User: The target is a DUF4376 domain-containing protein from Pseudomonas.

Target sequence: MNRKLYKNPATHEVFEYAADGSQDAFILNGLIAMNAAEVEVHLNPHMMVGSAHVDAERDRRIDAGVTFQNVLFQSRATDRENIAGAAQLGFVAVVAGAQVGDLRWSDPNNDFTWIAADNSLVPMDAPTVVEFGRTVAQRRQALIFAGRQLKDMNPIPADYTDDKWWL

Starting binder sequence: LSKIIQWLLAFLFSMVLSGGFLDNPDLFKKYFNELKEIAKDLENSGDPEESKKLKNALSILKKFYESFSSEDFKKYFKNN

This is the structural model for those sequences.
């Protein structure tokens, strides 16, 4: 592909630049790079969208990270498994009486922390890790339902990658 | 709290996190209501600290259930 595409996230206007980087200084502020699925939709506005397209977009969004308390955390499959496990342990700790502010609920010798997407360490007491697990699970469930809604349409919208479908 | 109660609480929590309660809403409702009755029994038998622990756990489960439920599942939860 000789071109790369950027979009204005507010207006949805698409801008095209040379893929070799020769025009990068001219890329307007506030544009975001379009991923391969978005480029496909833009170039093929009458494409037939199937369930597999929707599932791929759903899974991409599930894996793209979750913001919790204004910090971005990774949310790939193994991250989600580890977060769910931590939330279960946190819930057991809360049932056993773990208090707000107690960072040593999991290990009496070490504060419990989670590594954010930027590699910073985020301390979490047991109630916080329970809420973290809820936030991650709720985001995944919301995306699954949004994908189901799209797949039940006839036809499935050609602009299925638009954020309006995945809120 | 007894080990059986702790295991049932952990099971219900796992159902909510996994979305499994959407497949079995009556099962979640059944065990949630049984735990509510146990909390009442603990309070009435003069064990208010154990009742308080159980009520706190049930409050967390209710909050999570409401977060993940469709309006239909919220209706089931509130009616119990």
């Amino acid at each position: 592909m000789n071109r790369k595409l950027y979009k204005n996230p507010a207006t949805h206007e698409v801008f095209e630049y040379a893929a070799d980087g020769s025009q990068d200084a001219f890329i307007l502020n506030g544009l975001i790079a379009m991923n391969a699925a978005e480029v496909e939709v833009h170039l093929n506005p009458h494409m037939m969208v199937g369930s597999a397209h929707v599932d791929a977009e759903r899974d991409r969004r599930i894996d793209a990270g979750v913001t919790f308390q204004n910090v971005l955390f990774q949310s790939r499959a193994t991250d989600r498994e580890n977060i769910a496990g931590a939330a279960q342990l946190g819930f057991v700790a809360v049932v056993a009486g773990a208090q707000v502010g107690d960072l040593r609920w999991s290990d009496p010798n070490n504060d419990f922390t989670w590594i954010a997407a930027d590699n910073s360490l985020v301390p979490m007491d047991a109630p916080t890790v329970v809420e973290f697990g809820r936030t991650v699970a709720q985001r995944r469930q919301a995306l699954i339902f949004a994908g189901r809604q799209l797949k039940d349409m006839n036809p499935i919208p050609a602009d299925y990658t638009d954020d309006k479908w995945w809120l | 709290l007894s080990k059986i109660i702790q295991w049932l609480l952990a099971f219900l929590f796992s159902m909510v996190l996994s979305g499994g309660f959407l497949d079995n809403p009556d099962l979640f409702k059944k065990y949630f209501n049984e735990l509510k009755e146990i909390a009442k029994d603990l309070e009435n038998s003069g064990d208010p600290e154990e009742s308080k622990k159980l009520k706190n756990a049930l409050s967390i489960l209710k909050k999570f259930y409401e977060s993940f439920s469709s309006e239909d599942f919220k209706k089931y939860f509130k009616n119990n």

Expert: All structures and binding effects described here are computed predictions, not measurements.

User: The first candidate changes binder isoleucine 60 to threonine. Ile60 rests against the target's Phe91. What happens?

Expert: The edit is predicted to impair binding, so the starting design remains the current lead. No reliable bound arrangement emerges, though a smaller side chain plausibly covers the aromatic ring less well.

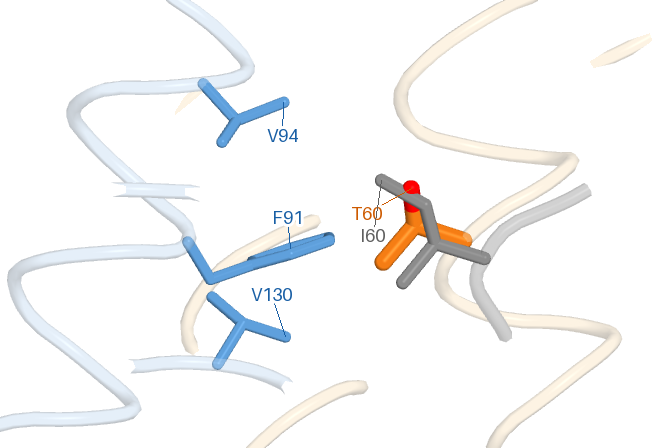
Isoleucine 60 to threonine near target Phe91, Val94 and Val130, with the old side chain gray, the new one orange and target residues blue. Here and below, any dashes link polar atoms that lie close in one sampled model; the text follows the consensus of the predictions, so the two can differ.

User: What about glycine 19 to lysine? This binder loop residue has no lasting contact with the target.

Expert: This is predicted to improve binding, and the candidate becomes the current lead. Lys19 makes no consistent contact either, so the contacts leave the gain unexplained.

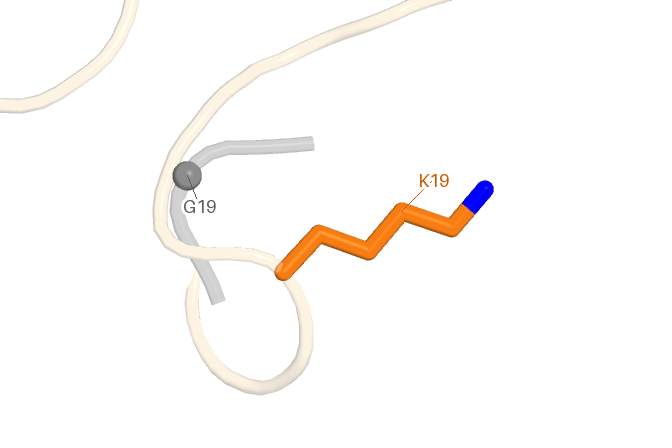
Glycine 19 to lysine, with no target residue near enough to draw.

User: In the binder's first helix, Phe13 lies against target Ala87, Gln88, Phe91 and Val130. How does phenylalanine 13 to tryptophan fare?

Expert: It is predicted to impair binding severely and is dropped. The complex cannot be modelled with confidence. The larger double ring may not fit a space that suits phenylalanine.

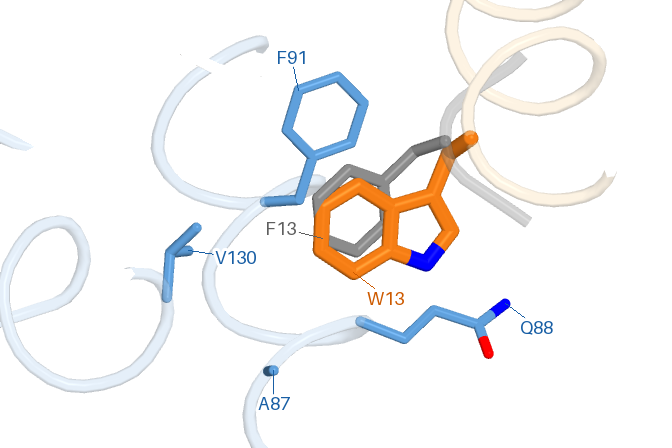
Phenylalanine 13 to tryptophan, with target Ala87, Gln88, Phe91 and Val130.

User: And phenylalanine 64 to glutamate, in the binder's third helix? Phe64 touches target Val130 and Arg134.

Expert: The edit is predicted to impair binding greatly, so Phe64 stays. The binder's placement becomes uncertain. Although glutamate could in principle pair with arginine, this position probably needs a broad nonpolar surface.

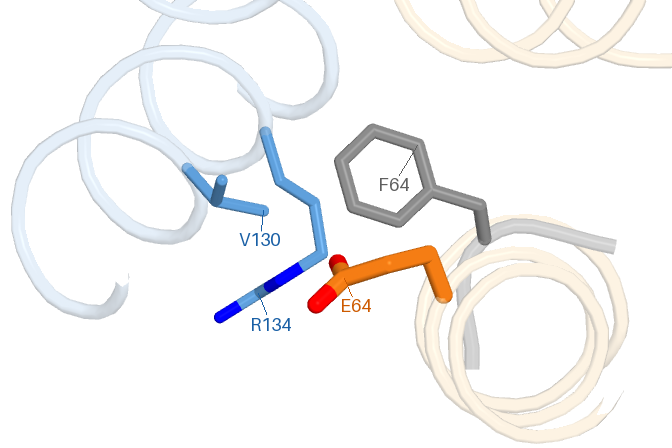
Phenylalanine 64 to glutamate, with target Val130 and Arg134.

User: Binder Leu61 sits against target Phe91. What does leucine 61 to isoleucine do?

Expert: It is predicted to improve binding substantially, and the current lead now carries both Lys19 and Ile61. The contact is still with Phe91. Isoleucine is the same size but branches closer to the backbone, which may give a closer fit, though the contacts alone do not show why.

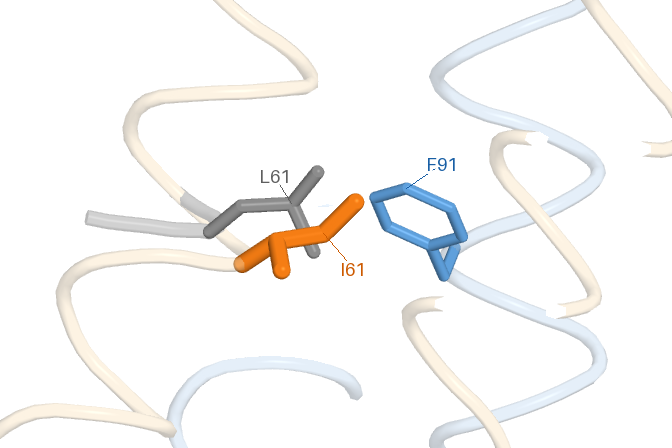
Leucine 61 to isoleucine, with target Phe91.

User: One candidate combines lysine 19 to glutamate, lysine 63 to methionine and tyrosine 76 to aspartate. In the current lead, Lys19 grazes target Gln141. Lys63 forms a salt bridge with target Glu131 and lies against the similarly charged Arg134. Tyr76, in the fourth helix, has no regular target contact.

Expert: Together they are predicted to impair binding sharply, and none is kept. Glu19 gains a salt bridge to target Arg140, and binder Phe68 gains a backbone hydrogen bond with target Gln141. Asp76 stays out of contact. Met63 still touches Arg134 but cannot pair with Glu131. That loss is a plausible cause, but this candidate cannot separate the edits.

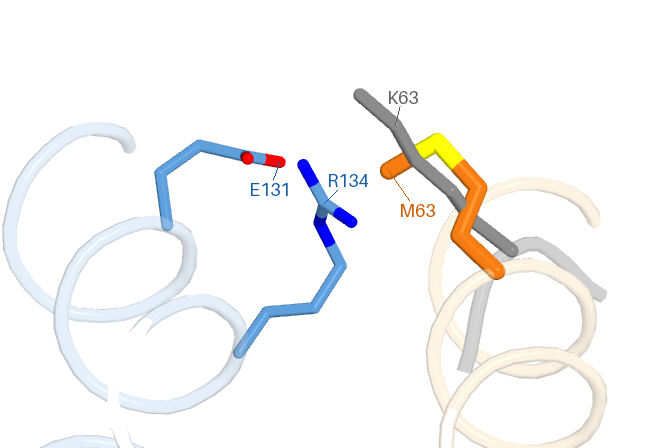
Lysine 63 to methionine, with target Glu131 and Arg134.

User: What about lysine 63 to serine alone, at the binder position that meets target Glu131 and Arg134?

Expert: This is predicted to impair binding heavily, so Lys63 stays. Ser63 loses the salt bridge and only brushes Arg134. Both replacements at this position remove the positive charge, suggesting that pairing with Glu131 outweighs any repulsion from Arg134.

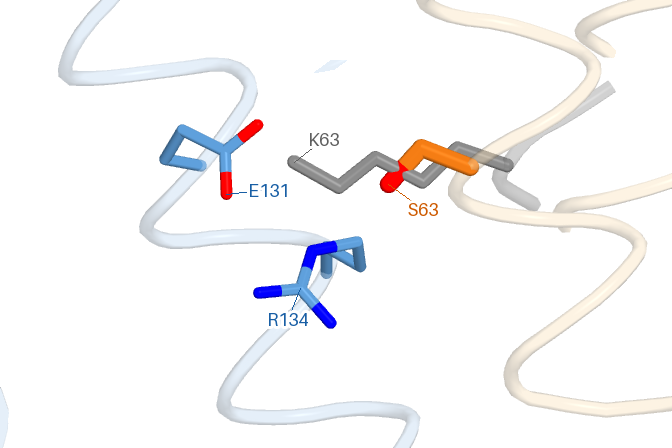
Lysine 63 to serine, with target Glu131 and Arg134.

User: Binder Ser14 makes only glancing contact with target Gln88. How about serine 14 to asparagine?

Expert: Predicted binding is essentially unchanged, and the current lead stands. Asn14 forms a hydrogen bond with Gln88, but such a bond may merely replace one to water, bringing little net gain.

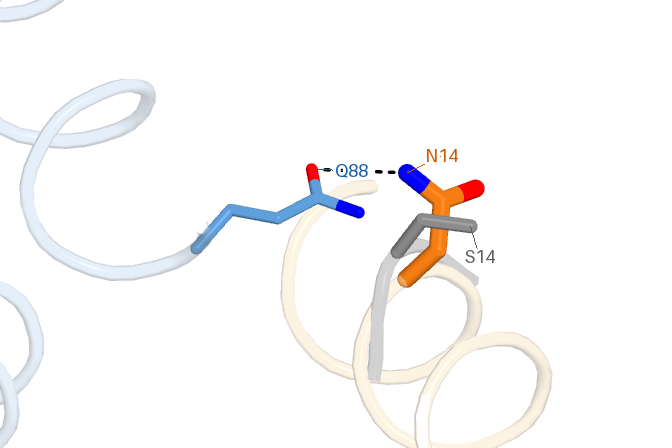
Serine 14 to asparagine, with target Gln88.

User: What comes of isoleucine 60 to valine, where the binder rests on target Phe91?

Expert: The edit is predicted to impair binding markedly and is set aside. Val60 still reaches Phe91, but with one carbon fewer. Since both valine and threonine fall short, isoleucine's extra length probably matters, and being nonpolar is not enough.

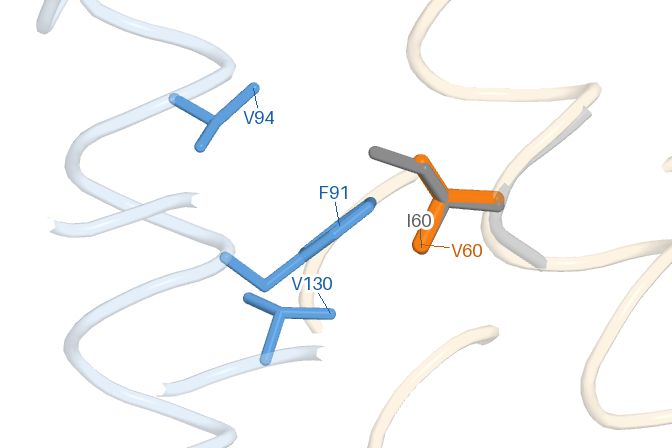
Isoleucine 60 to valine, with target Phe91, Val94 and Val130.

User: Binder Phe68 now contacts target Ala137 and Gln141. What happens with phenylalanine 68 to isoleucine?

Expert: Binding is predicted to stay about the same, so the current lead keeps Phe68. Ile68 touches only Ala137. Binder Phe64 trades its contact with target Val130 for one with Ala137, and binder Ser14 gains a backbone hydrogen bond with target Gln88. An aromatic ring seems dispensable at position 68.

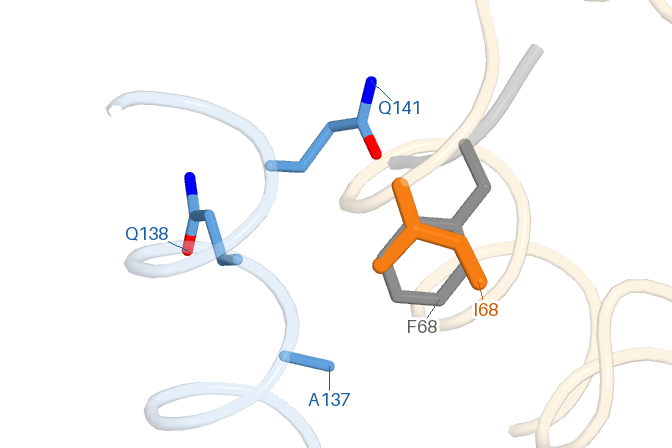
Phenylalanine 68 to isoleucine, with target Ala137, Gln138 and Gln141.

User: Suppose serine 14 to asparagine, leucine 17 to valine and phenylalanine 68 to isoleucine come together. Binder Ser14 skims target Gln88, Leu17 leans on that same glutamine, and Phe68 meets target Ala137 and Gln141.

Expert: The combination is predicted to improve binding, and all three edits enter the current lead. Asn14 makes a backbone hydrogen bond with Gln88, Val17 settles against target Ala84, and Ile68 touches Ala137. Binder Phe64 again shifts from target Val130 to Ala137. The edits at 14 and 68 are each neutral alone, so the gain could come from Val17 or from the edits acting together.

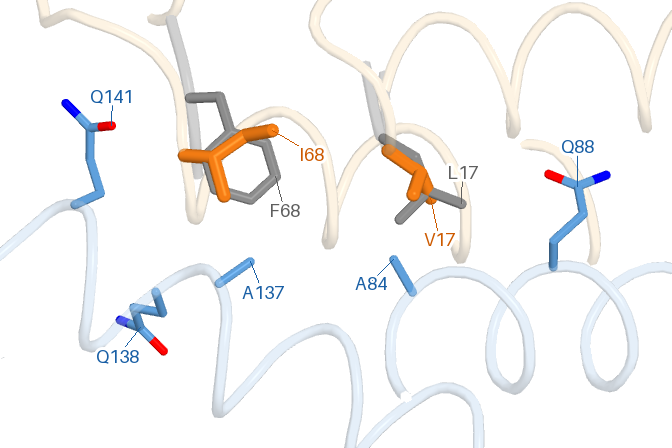
Phenylalanine 68 to isoleucine and leucine 17 to valine, with target Ala84, Gln88, Ala137, Gln138 and Gln141.

User: Binder Phe64 now covers target Gly133, Arg134 and Ala137. What about phenylalanine 64 to methionine?

Expert: That is predicted to impair binding, and Phe64 is retained. Met64 touches only Arg134. Binder Asn14 gains packing against target Gln88, but Lys63 loses its salt bridge to target Glu131 and Lys19 loses a hydrogen bond to target Gln141. Like the glutamate result, this suggests that a broad ring helps seat the binder.

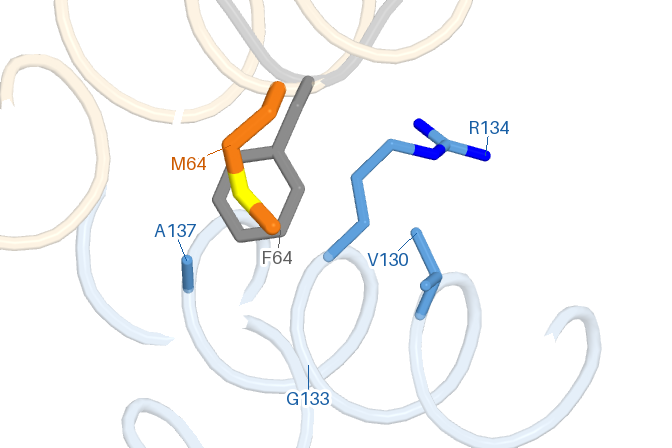
Phenylalanine 64 to methionine, with target Val130, Gly133, Arg134 and Ala137.

User: Binder Ala10 has a backbone hydrogen bond with target Gln88. How does alanine 10 to valine compare?

Expert: It makes no real difference to predicted binding and is not carried forward. Val10 contacts target Val92, while the hydrogen bond disappears. The gain and loss may roughly cancel.

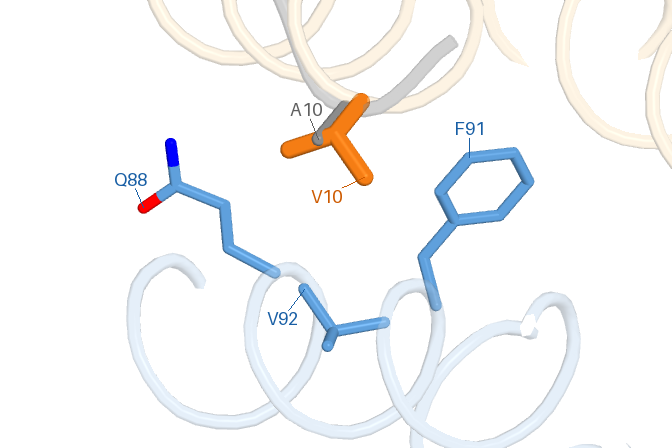
Alanine 10 to valine, with target Gln88, Phe91 and Val92.

User: And asparagine 44 to aspartate? Asn44, in the binder's second helix, has no persistent target contact.

Expert: Predicted binding holds about level, and the current lead is unchanged. Asp44 also stays out of contact, which probably explains why the added charge matters little. Binder Phe73 picks up a contact with target Gln141, without evident benefit.

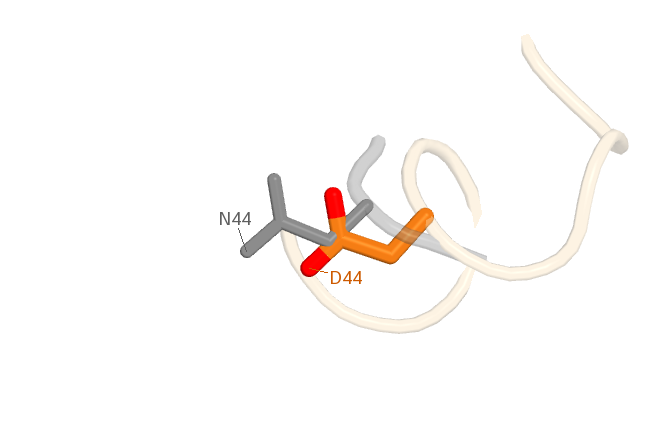
Asparagine 44 to aspartate, with no target residue close enough to show.

User: What about phenylalanine 13 to methionine? Binder Phe13 still sits among target Ala87, Gln88, Phe91 and Val130.

Expert: The edit is predicted to impair binding, so Phe13 stays. Met13 keeps only the Phe91 contact. With both a slimmer and a bulkier replacement faring worse, the site appears matched to phenylalanine's size and shape.

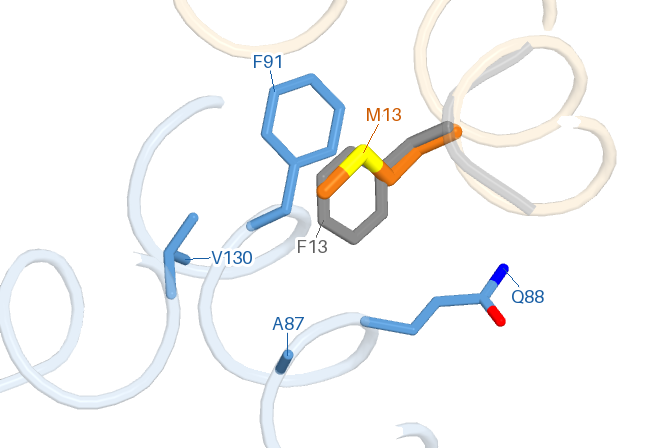
Phenylalanine 13 to methionine, with target Ala87, Gln88, Phe91 and Val130.

User: How does alanine 10 to leucine fare, given binder Ala10's backbone hydrogen bond with target Gln88?

Expert: It is predicted to impair binding and is not kept. Leu10 reaches target Phe91 and Val92 but lacks the hydrogen bond. Valine is tolerated here, so leucine's greater bulk may crowd the interface despite the added contacts.

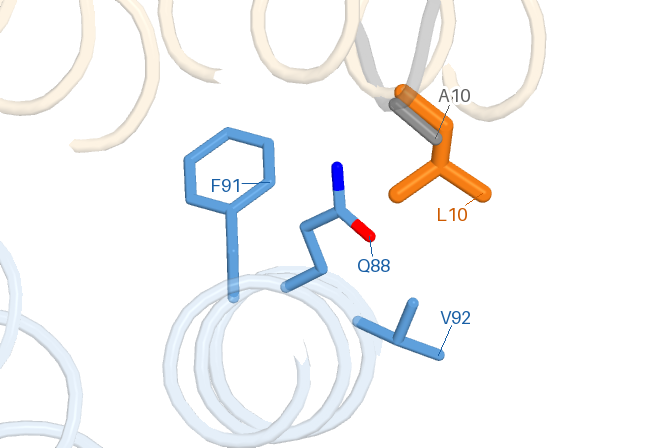
Alanine 10 to leucine, with target Gln88, Phe91 and Val92.

User: Which design is best overall?

Expert: The best carries serine 14 to asparagine, leucine 17 to valine, glycine 19 to lysine, leucine 61 to isoleucine and phenylalanine 68 to isoleucine. It is predicted to improve binding greatly over the start, with a confidently modelled interface.

Final binder sequence: LSKIIQWLLAFLFNMVVSKGFLDNPDLFKKYFNELKEIAKDLENSGDPEESKKLKNALSIIKKFYESISSEDFKKYFKNN

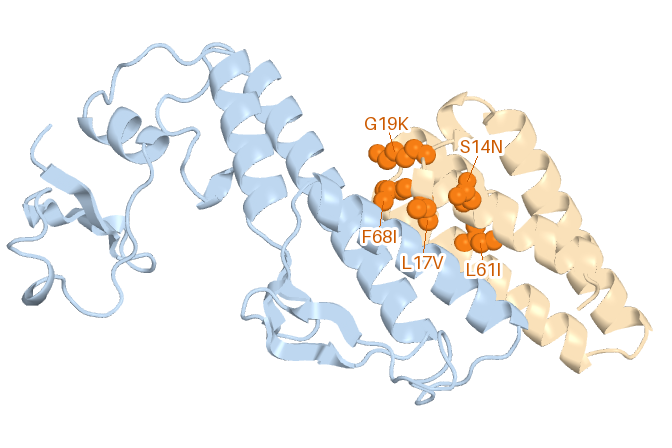
The whole final complex, with the target pale blue, the binder pale orange and side chains that differ from the start as orange spheres.

User: What does this target want from a binder?

Expert: The predictions favor closely fitted nonpolar side chains around target Phe91, supplied by the binder's first and third helices: phenylalanine at 13 and isoleucine at 60 and 61, with Leu9 and Ala57 alongside. They also favor phenylalanine at binder position 64, across target Gly133, Arg134 and Ala137, and lysine at 63 to pair with target Glu131.

The edges seem more flexible. Binder Asn14, Val17 and Ile68 are favored as a set, and lysine is preferred to glycine at 19, where it ends up hydrogen bonded to target Gln141. Position 10 accepts alanine or valine.

The predictions argue against shortening binder Ile60, replacing the ring at 13 or 64, removing the charge at 63 or putting leucine at 10. An added hydrogen bond or nonpolar contact does not by itself ensure better predicted binding.